The target is an archease-like protein from Parabasalia.

Target sequence: MYTEAKWEFIDHPADIQLHAWGPQPDVTLEQLGKAFFEVMFETDNFKEETTHSISVKGKDAQNLLYNFLDEWLYVFDAEDFVATRIKVTKCDFVNLEIEATGYGELFDMKKHADFRRTEVKAITYASMKVDTTPGASEFYVILDL

Starting binder sequence: MPTAKDIDIAVDIFEMKSDQLRIYLDRWRKAEEEGDGEEAEKERKRALKQLESTVRFVAEFLAQ

In silico complex, binder last:
């Protein structure tokens, strides 16, 4: 097949797609947020010692979902908070507002270094799906790693 | 008390925090280019908080 010897650089992109579903949008967001933190950590080894609340708005449904995860990423990046459980306290895809409280603890290198998984660099809009159909809510989000 | 492995882990965490700082700075630049003042202010504030987090982590690690 090959008549010559050649070489190339091959890109090494890393992505992961989150998929969450449920009977209503609020509990589906809770699962999506849990999946997000599970990408970065083995959250079973974190305790519910503190809380962190977020409030986000959006320009449309996809932007709202983007902002929901991007705010959790920021809360981890800047404040070291890792949620093991998330409770959505406001879920309004009509007025484009979400409020939620995360239960978890601050990442501590001595305590949690062995429970690290993968760095998340960004939330993306690639292949994003936001379906809030009653009884059959479903979200897809691709993360850039 | 820090071992060589501890130092390797601290370098990994520093690199992660620095990557996010760069990302927030780039978002701020893009928002300014697009004239989106609300987004620009958000990203600038995030960049500042990320810098503070990065410096705090490194300082605490070096001071132990």
């Amino acid at each position: 097949m090959y008549t010559e010897a050649k070489w190339e650089f091959i890109d090494h992109p890393a992505d992961i797609q989150l998929h969450a579903w449920g009977p209503q949008p609020d509990v589906t967001l809770e699962q999506l947020g849990k999946a997000f933190f599970e990408v970065m950590f083995e959250t079973d080894n974190f305790k519910e010692e503190t809380t962190h609340s977020i409030s986000v708005k959006g320009k449309d449904a996809q932007n709202l979902l983007y902002n929901f995860l991007d705010e959790w990423l920021y809360v981890f990046d800047a404040e070291d908070f890792v949620a093991t459980r998330i409770k959505v306290t406001k879920c309004d895809f009509v007025n484009l507002e979400i409020e939620a409280t995360g239960y978890g603890e601050l990442f501590d290198m001595k305590k949690h270094a062995d429970f690290r998984r993968t760095e998340v660099k960004a939330i993306t809009y690639a292949s994003m799906k936001v379906d809030t159909t009653p009884g059959a809510s479903e979200f897809y989000v691709i993360l850039d790693l | 008390m820090p071992t060589a492995k501890d130092i390797d882990i601290a370098v990994d965490i520093f690199e992660m925090k620095s990557d996010q700082l760069r990302i927030y700075l780039d978002r701020w630049r893009k928002a300014e280019e697009e004239g989106d003042g609300e987004e620009a202010e958000k990203e600038r504030k995030r960049a500042l908080k990320q810098l503070e987090s990065t410096v705090r982590f490194v300082a605490e690690f070096l001071a132990q």

All structures and binding effects described here are computational predictions, with no experimental measurement behind them.

The first variant is Ile9Val, and its predicted effect is neutral. On the binder's first helix, Ile9 rests against the target's Met109 and Ala113. Valine keeps both and adds the target's Arg116, while binder Ala10 loses touch with Met109. The smaller branched side chain seems to serve equally well, and Ile9 stays.

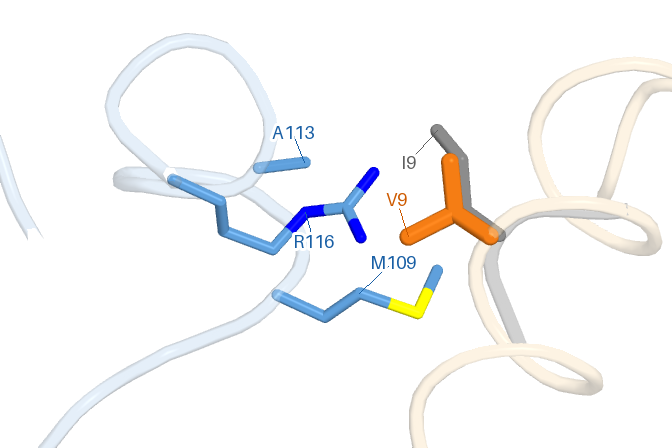
Ile9Val beside target Met109, Ala113 and Arg116, with the old side chain gray, the new one orange and target residues blue. Only one of the repeated predictions is pictured each time, with dashes for its possible hydrogen bonds; a bond that most other predictions lack is treated as absent in the text.

Ser53Gly, on the second helix, is expected to be a weaker binder. The serine hydrogen-bonds to the backbone of target Asp77 and Ala78 and sits against Ala78, which glycine only grazes. The lost contacts probably matter, as may glycine's poor helix propensity.

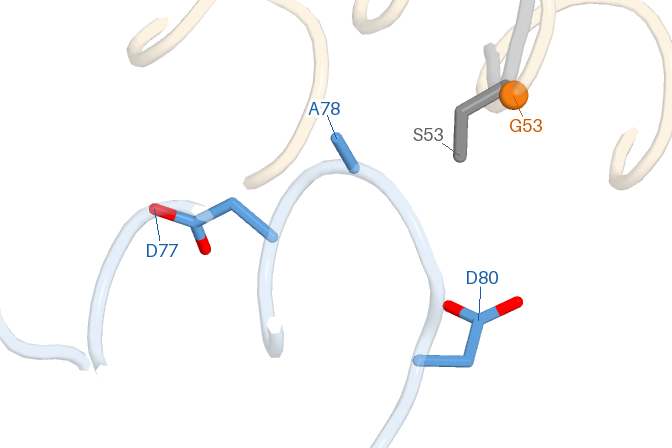
Ser53Gly with target Asp77, Ala78 and Asp80.

For Arg46Glu, the predicted effect is strongly negative. Arg46, also on the second helix, forms salt bridges with Asp70 and Glu71 on a target helix and lies against Tyr74. Glutamate keeps the tyrosine contact but puts a negative charge next to Glu71, presumably turning attraction into repulsion.

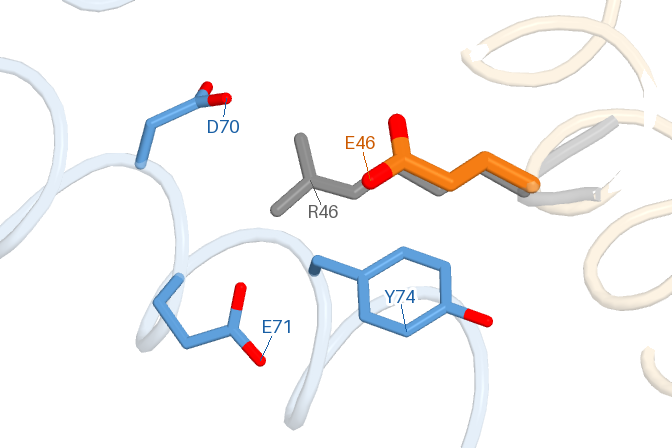
Arg46Glu with target Asp70, Glu71 and Tyr74.

Met16Glu is expected to be a stronger binder. The methionine, on the first helix, touches target Phe76 and Glu119. Glutamate gives up Phe76 but forms a salt bridge with Arg116 in a target loop, which appears to outweigh the nearby like charge of Glu119. Binder Gln20 and Gln50 also pick up contacts with target Leu73 and Ala78, respectively. This variant becomes the working design.

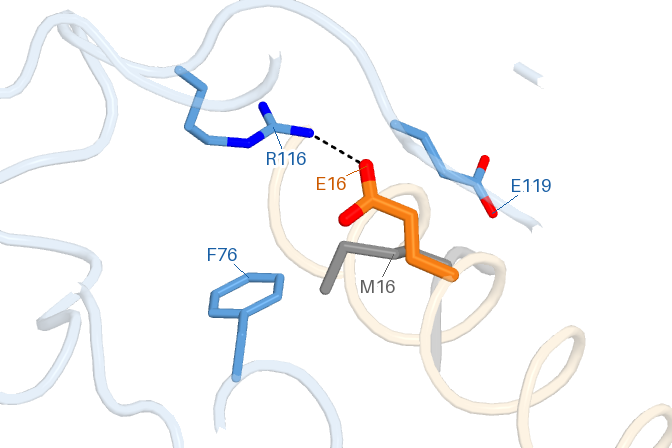
Met16Glu with target Phe76, Arg116 and Glu119.

With Gln20Arg, the predicted effect is negative. One turn along from Glu16, Gln20 touches target Leu73 and Asp77 and hydrogen-bonds to the backbone of Lys121. Arginine makes a salt bridge with Asp77 but loses the Leu73 contact and the backbone bond, and the new ion pair apparently does not make up for them.

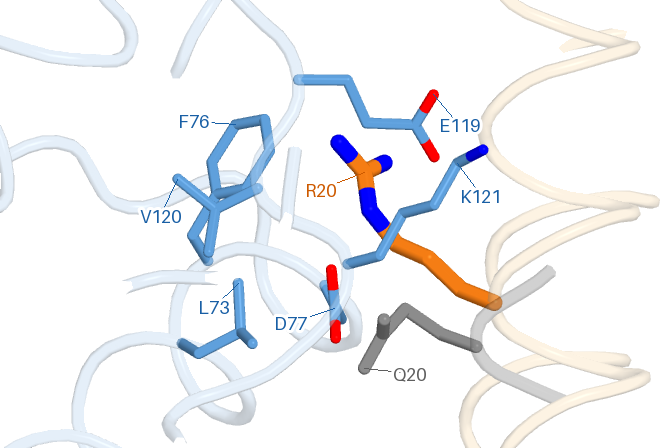
Gln20Arg with target Leu73, Phe76, Asp77, Glu119, Val120 and Lys121.

Arg46His is expected to bind more weakly. Histidine still meets the target's Tyr74, but it is shorter and mostly uncharged, and the salt bridges to Asp70 and Glu71 disappear.

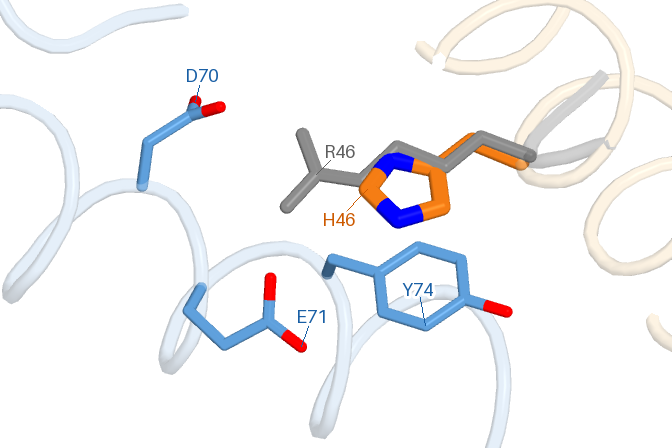
Arg46His with target Asp70, Glu71 and Tyr74.

The predicted effect of Arg46Lys is negative too. Lysine retains the salt bridges to target Asp70 and Glu71 and the contact with Tyr74, so the contacts alone do not explain the loss. Arginine's broad, flat guanidinium group may suit the paired carboxylates better than an amine does.

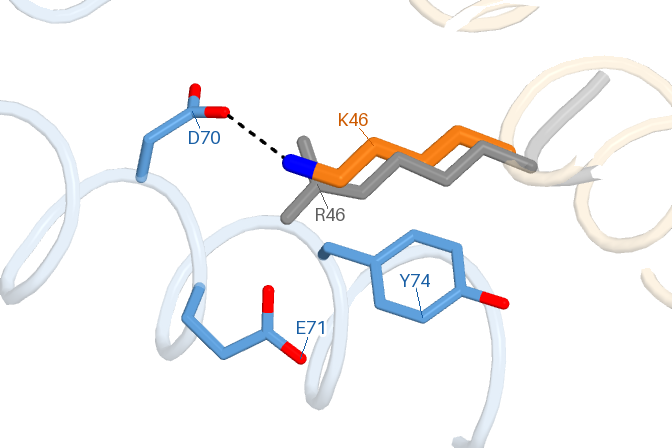
Arg46Lys with target Asp70, Glu71 and Tyr74.

Gln50Val has a positive predicted effect. On the second helix, Gln50 lies against target Asp77 and Ala78 and hydrogen-bonds to the Asp77 backbone. Valine keeps the packing without that bond, and the binder's bonding around Asp77 rearranges: Lys17 and Ser53 release its backbone, while Gln20 and Tyr24 gain hydrogen bonds to the residue. A compact nonpolar side chain may fit this spot better and leave Asp77 accessible to the first helix. The working design now carries Met16Glu + Gln50Val.

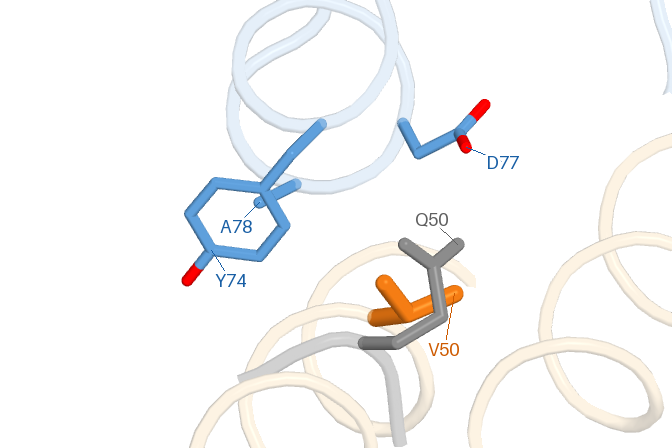
Gln50Val with target Tyr74, Asp77 and Ala78.

Val50Lys is expected to be a much weaker binder. Lysine gains a salt bridge and a backbone hydrogen bond with target Asp77, but it leaves Ala78, and binder Gln20 loses its own bond to Asp77. The long, charged side chain may compete for the aspartate and be costly to bury here.

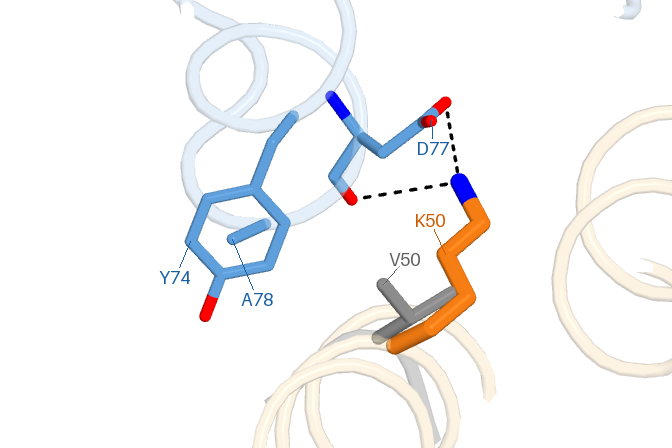
Val50Lys with target Tyr74, Asp77 and Ala78.

Glu16Asp leaves predicted binding about the same. Aspartate keeps the salt bridge to target Arg116 and remains beside Glu119, suggesting that the charge matters more than the reach. Glu16 stays.

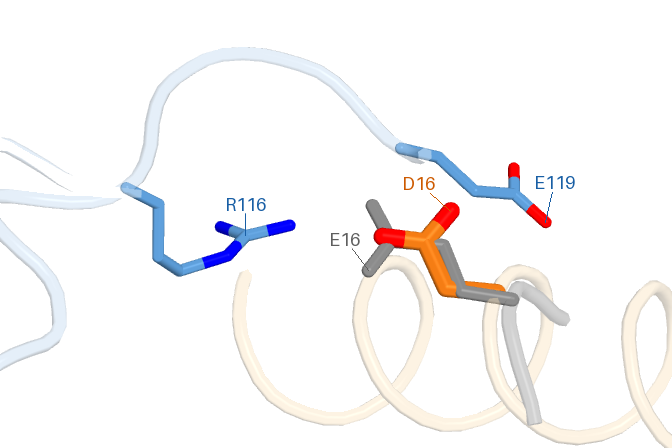
Glu16Asp with target Arg116 and Glu119.

Gln20Arg, now made with Val50 present, has a neutral predicted effect. Arginine again pairs with target Asp77, but this time it also touches Leu73 and Lys121 and hydrogen-bonds to the backbone of Val120 and Lys121. Keeping the Lys121 backbone bond may be why the earlier penalty is absent. The working design keeps Gln20.

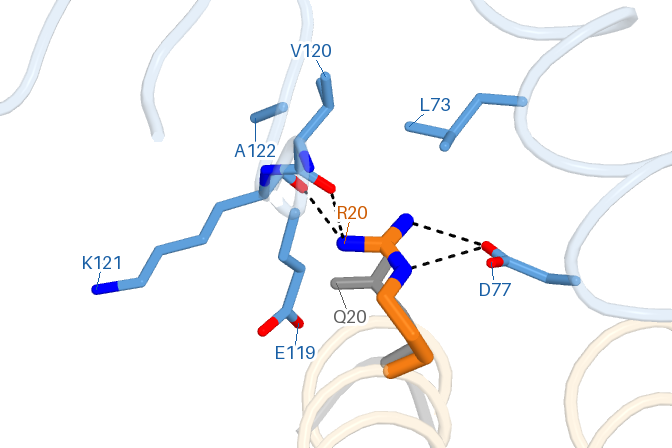
Gln20Arg with target Leu73, Asp77, Glu119, Val120, Lys121 and Ala122.

For Arg46Leu, a much weaker binder is expected. Leucine maintains the contact with target Tyr74 but offers no charge to Asp70 or Glu71. Binder Arg27 also loses its hydrogen bond to target Tyr66.

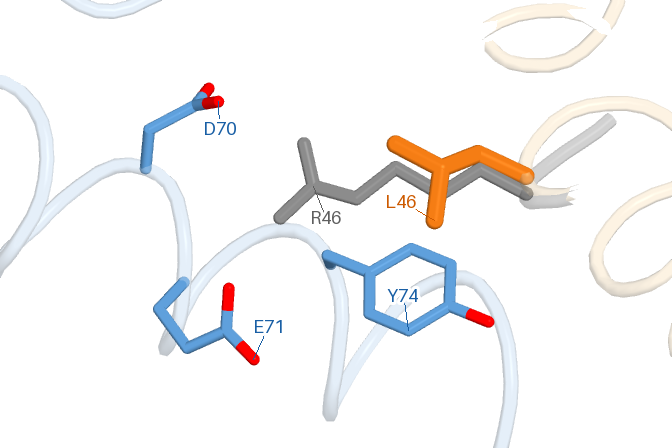
Arg46Leu with target Asp70, Glu71 and Tyr74.

Ile9Trp gives a negative predicted effect. Tryptophan keeps target Met109 and Ala113 and extends to Asp114, but binder Ala10 comes away from Met109 and Arg27 loses its bond to Tyr66. Each of those losses also occurs in a neutral variant, so the cause is uncertain; the ring may simply be too bulky.

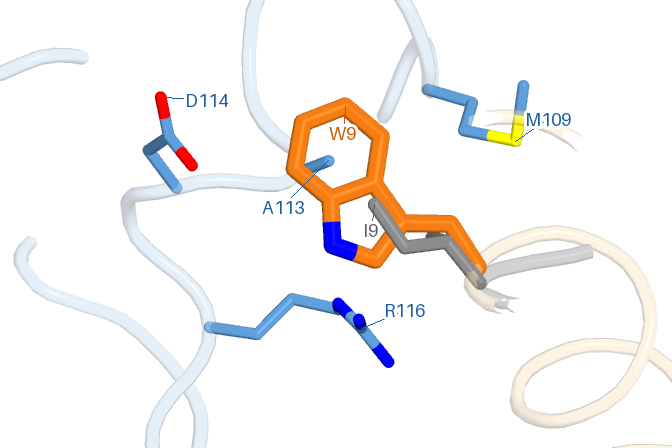
Ile9Trp with target Met109, Ala113, Asp114 and Arg116.

Arg46Ile is expected to bind more weakly. Like leucine, isoleucine touches target Tyr74 and forfeits the salt bridges. Binder Lys49 gains a hydrogen bond to Tyr74, while Tyr24 loses contact with that ring. Why the penalty is smaller than leucine's is unclear, but neither hydrophobe substitutes for the charge.

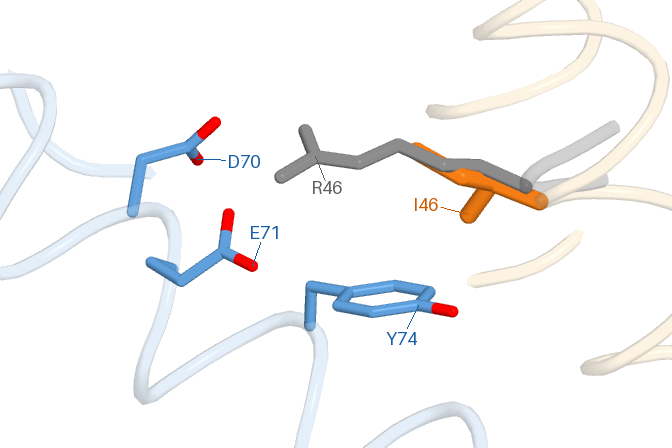
Arg46Ile with target Asp70, Glu71 and Tyr74.

The predicted effect of Gln20Tyr is strongly negative. The ring spreads over target Leu73, Phe76, Asp77 and Glu119, and the residue bonds to the Val120 backbone, but glutamine's hydrogen bonds to Asp77 and the Lys121 backbone are gone. The site seems to need a flexible polar side chain more than extra contact area.

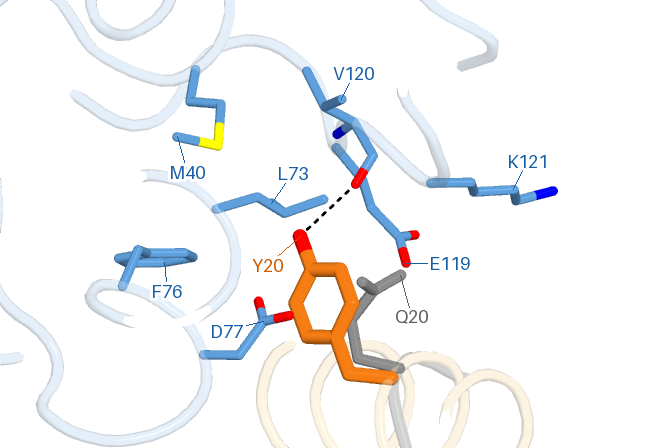
Gln20Tyr with target Met40, Leu73, Phe76, Asp77, Glu119, Val120 and Lys121.

Arg27Trp is expected to be a weaker binder. Late in the first helix, Arg27 hydrogen-bonds to target Tyr66 and forms a salt bridge with Asp70, whereas tryptophan hardly reaches either. Further along, binder Ala10 and Ile13 slip off target Met109. The missing charge is a likely cause, though this shift may contribute.

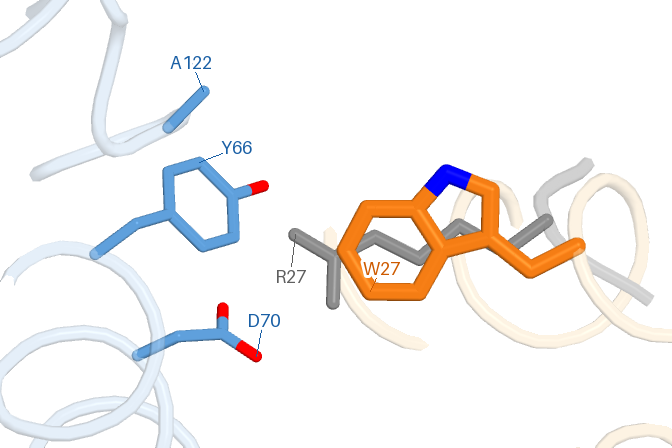
Arg27Trp with target Tyr66, Asp70 and Ala122.

With Ile13Gly, the predicted effect is strongly negative. Ile13, on the first helix, nestles against target Phe107 and Met109, and glycine leaves only a glancing contact with Met109. Binder Ile9 and Ala10 also lose target Ala113 and Met109, respectively. The isoleucine probably anchors this hydrophobic cluster, and glycine may loosen the helix as well.

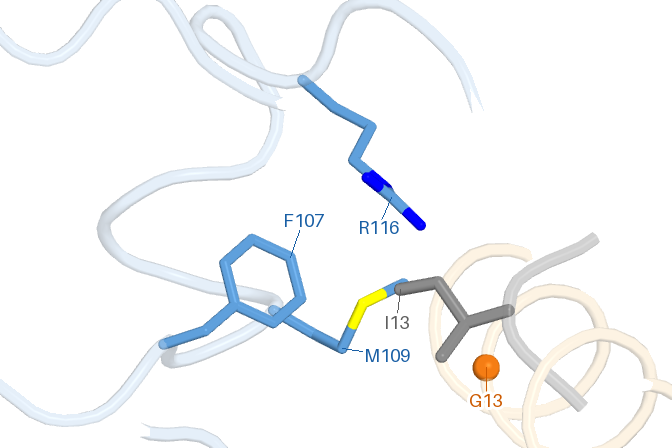
Ile13Gly with target Phe107, Met109 and Arg116.

Arg56Glu makes no appreciable difference to predicted binding. On the second helix, Arg56 only brushes target Ala78, and glutamate makes no lasting contact. Even a charge reversal seems tolerated at this edge of the interface, and it is not carried forward.

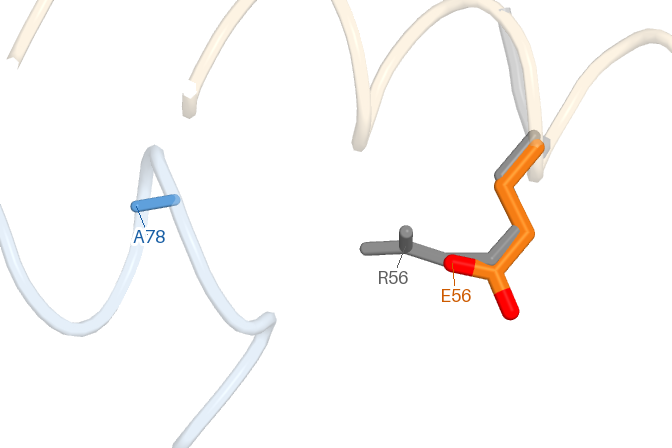
Arg56Glu with target Ala78.

Tyr24Gln is expected to bind about as well as the working design. Glutamine, on the first helix, keeps the contact with target Tyr74 but loses the tyrosine's packing and hydrogen bond with Asp77. Meanwhile binder Asp12 gains a salt bridge to target Arg116, and Ala10 and Ile13 leave Met109. The changes may offset one another, and Tyr24 stays.

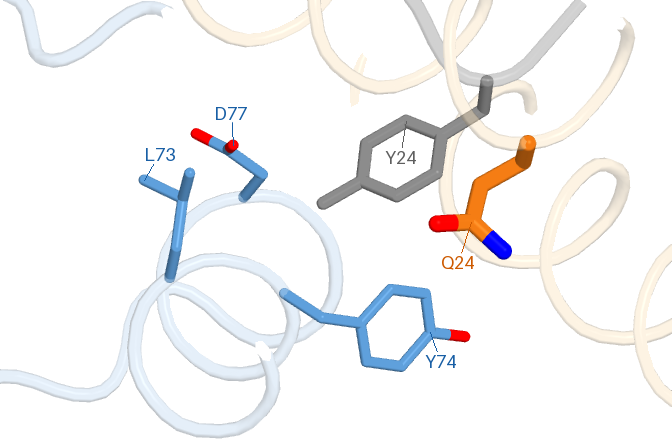
Tyr24Gln with target Leu73, Tyr74 and Asp77.

The best design overall is Met16Glu + Gln50Val. It is expected to be a much stronger binder than the starting design, and its interface is modelled with confidence.

Final binder sequence: MPTAKDIDIAVDIFEEKSDQLRIYLDRWRKAEEEGDGEEAEKERKRALKVLESTVRFVAEFLAQ

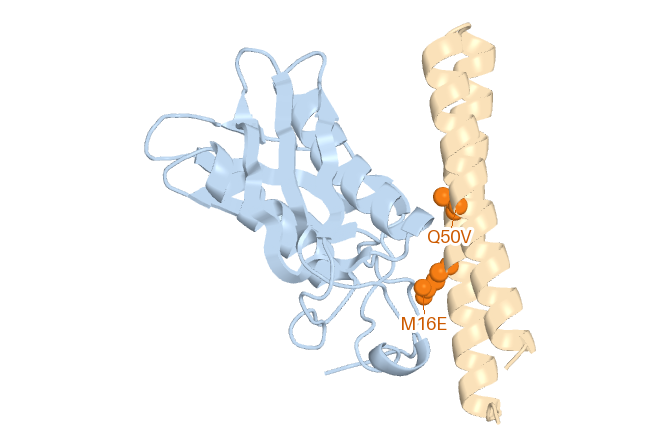
The final complex, with the target pale blue, the binder pale orange and the Glu16 and Val50 side chains as orange spheres.

The predictions favor a binder that brings positive charge to the target's Asp70 and Glu71. Arginine at binder position 46 outperforms every replacement tried, including lysine, and Arg27 supports it at Asp70. Toward the other end of the interface, they favor hydrophobic cover for the target's Phe107, Met109 and Ala113, with isoleucine at binder position 13 and isoleucine or valine at 9. The untested binder residues Phe57 and Phe61 also contact Met109. An acidic residue at binder position 16, glutamate or aspartate, suits the target's Arg116.

Around the target's Asp77 and Ala78, the predictions favor compact valine at binder position 50, serine over glycine at 53, and a flexible hydrogen-bonding residue at 20, where glutamine works and arginine matches it only with Val50 present. Positions 24 and 56 tolerate the substitutions tried. They disfavor acidic or hydrophobic residues at 46, lysine at 50, glycine at 13, and the bulky aromatics tried at 9, 20 and 27.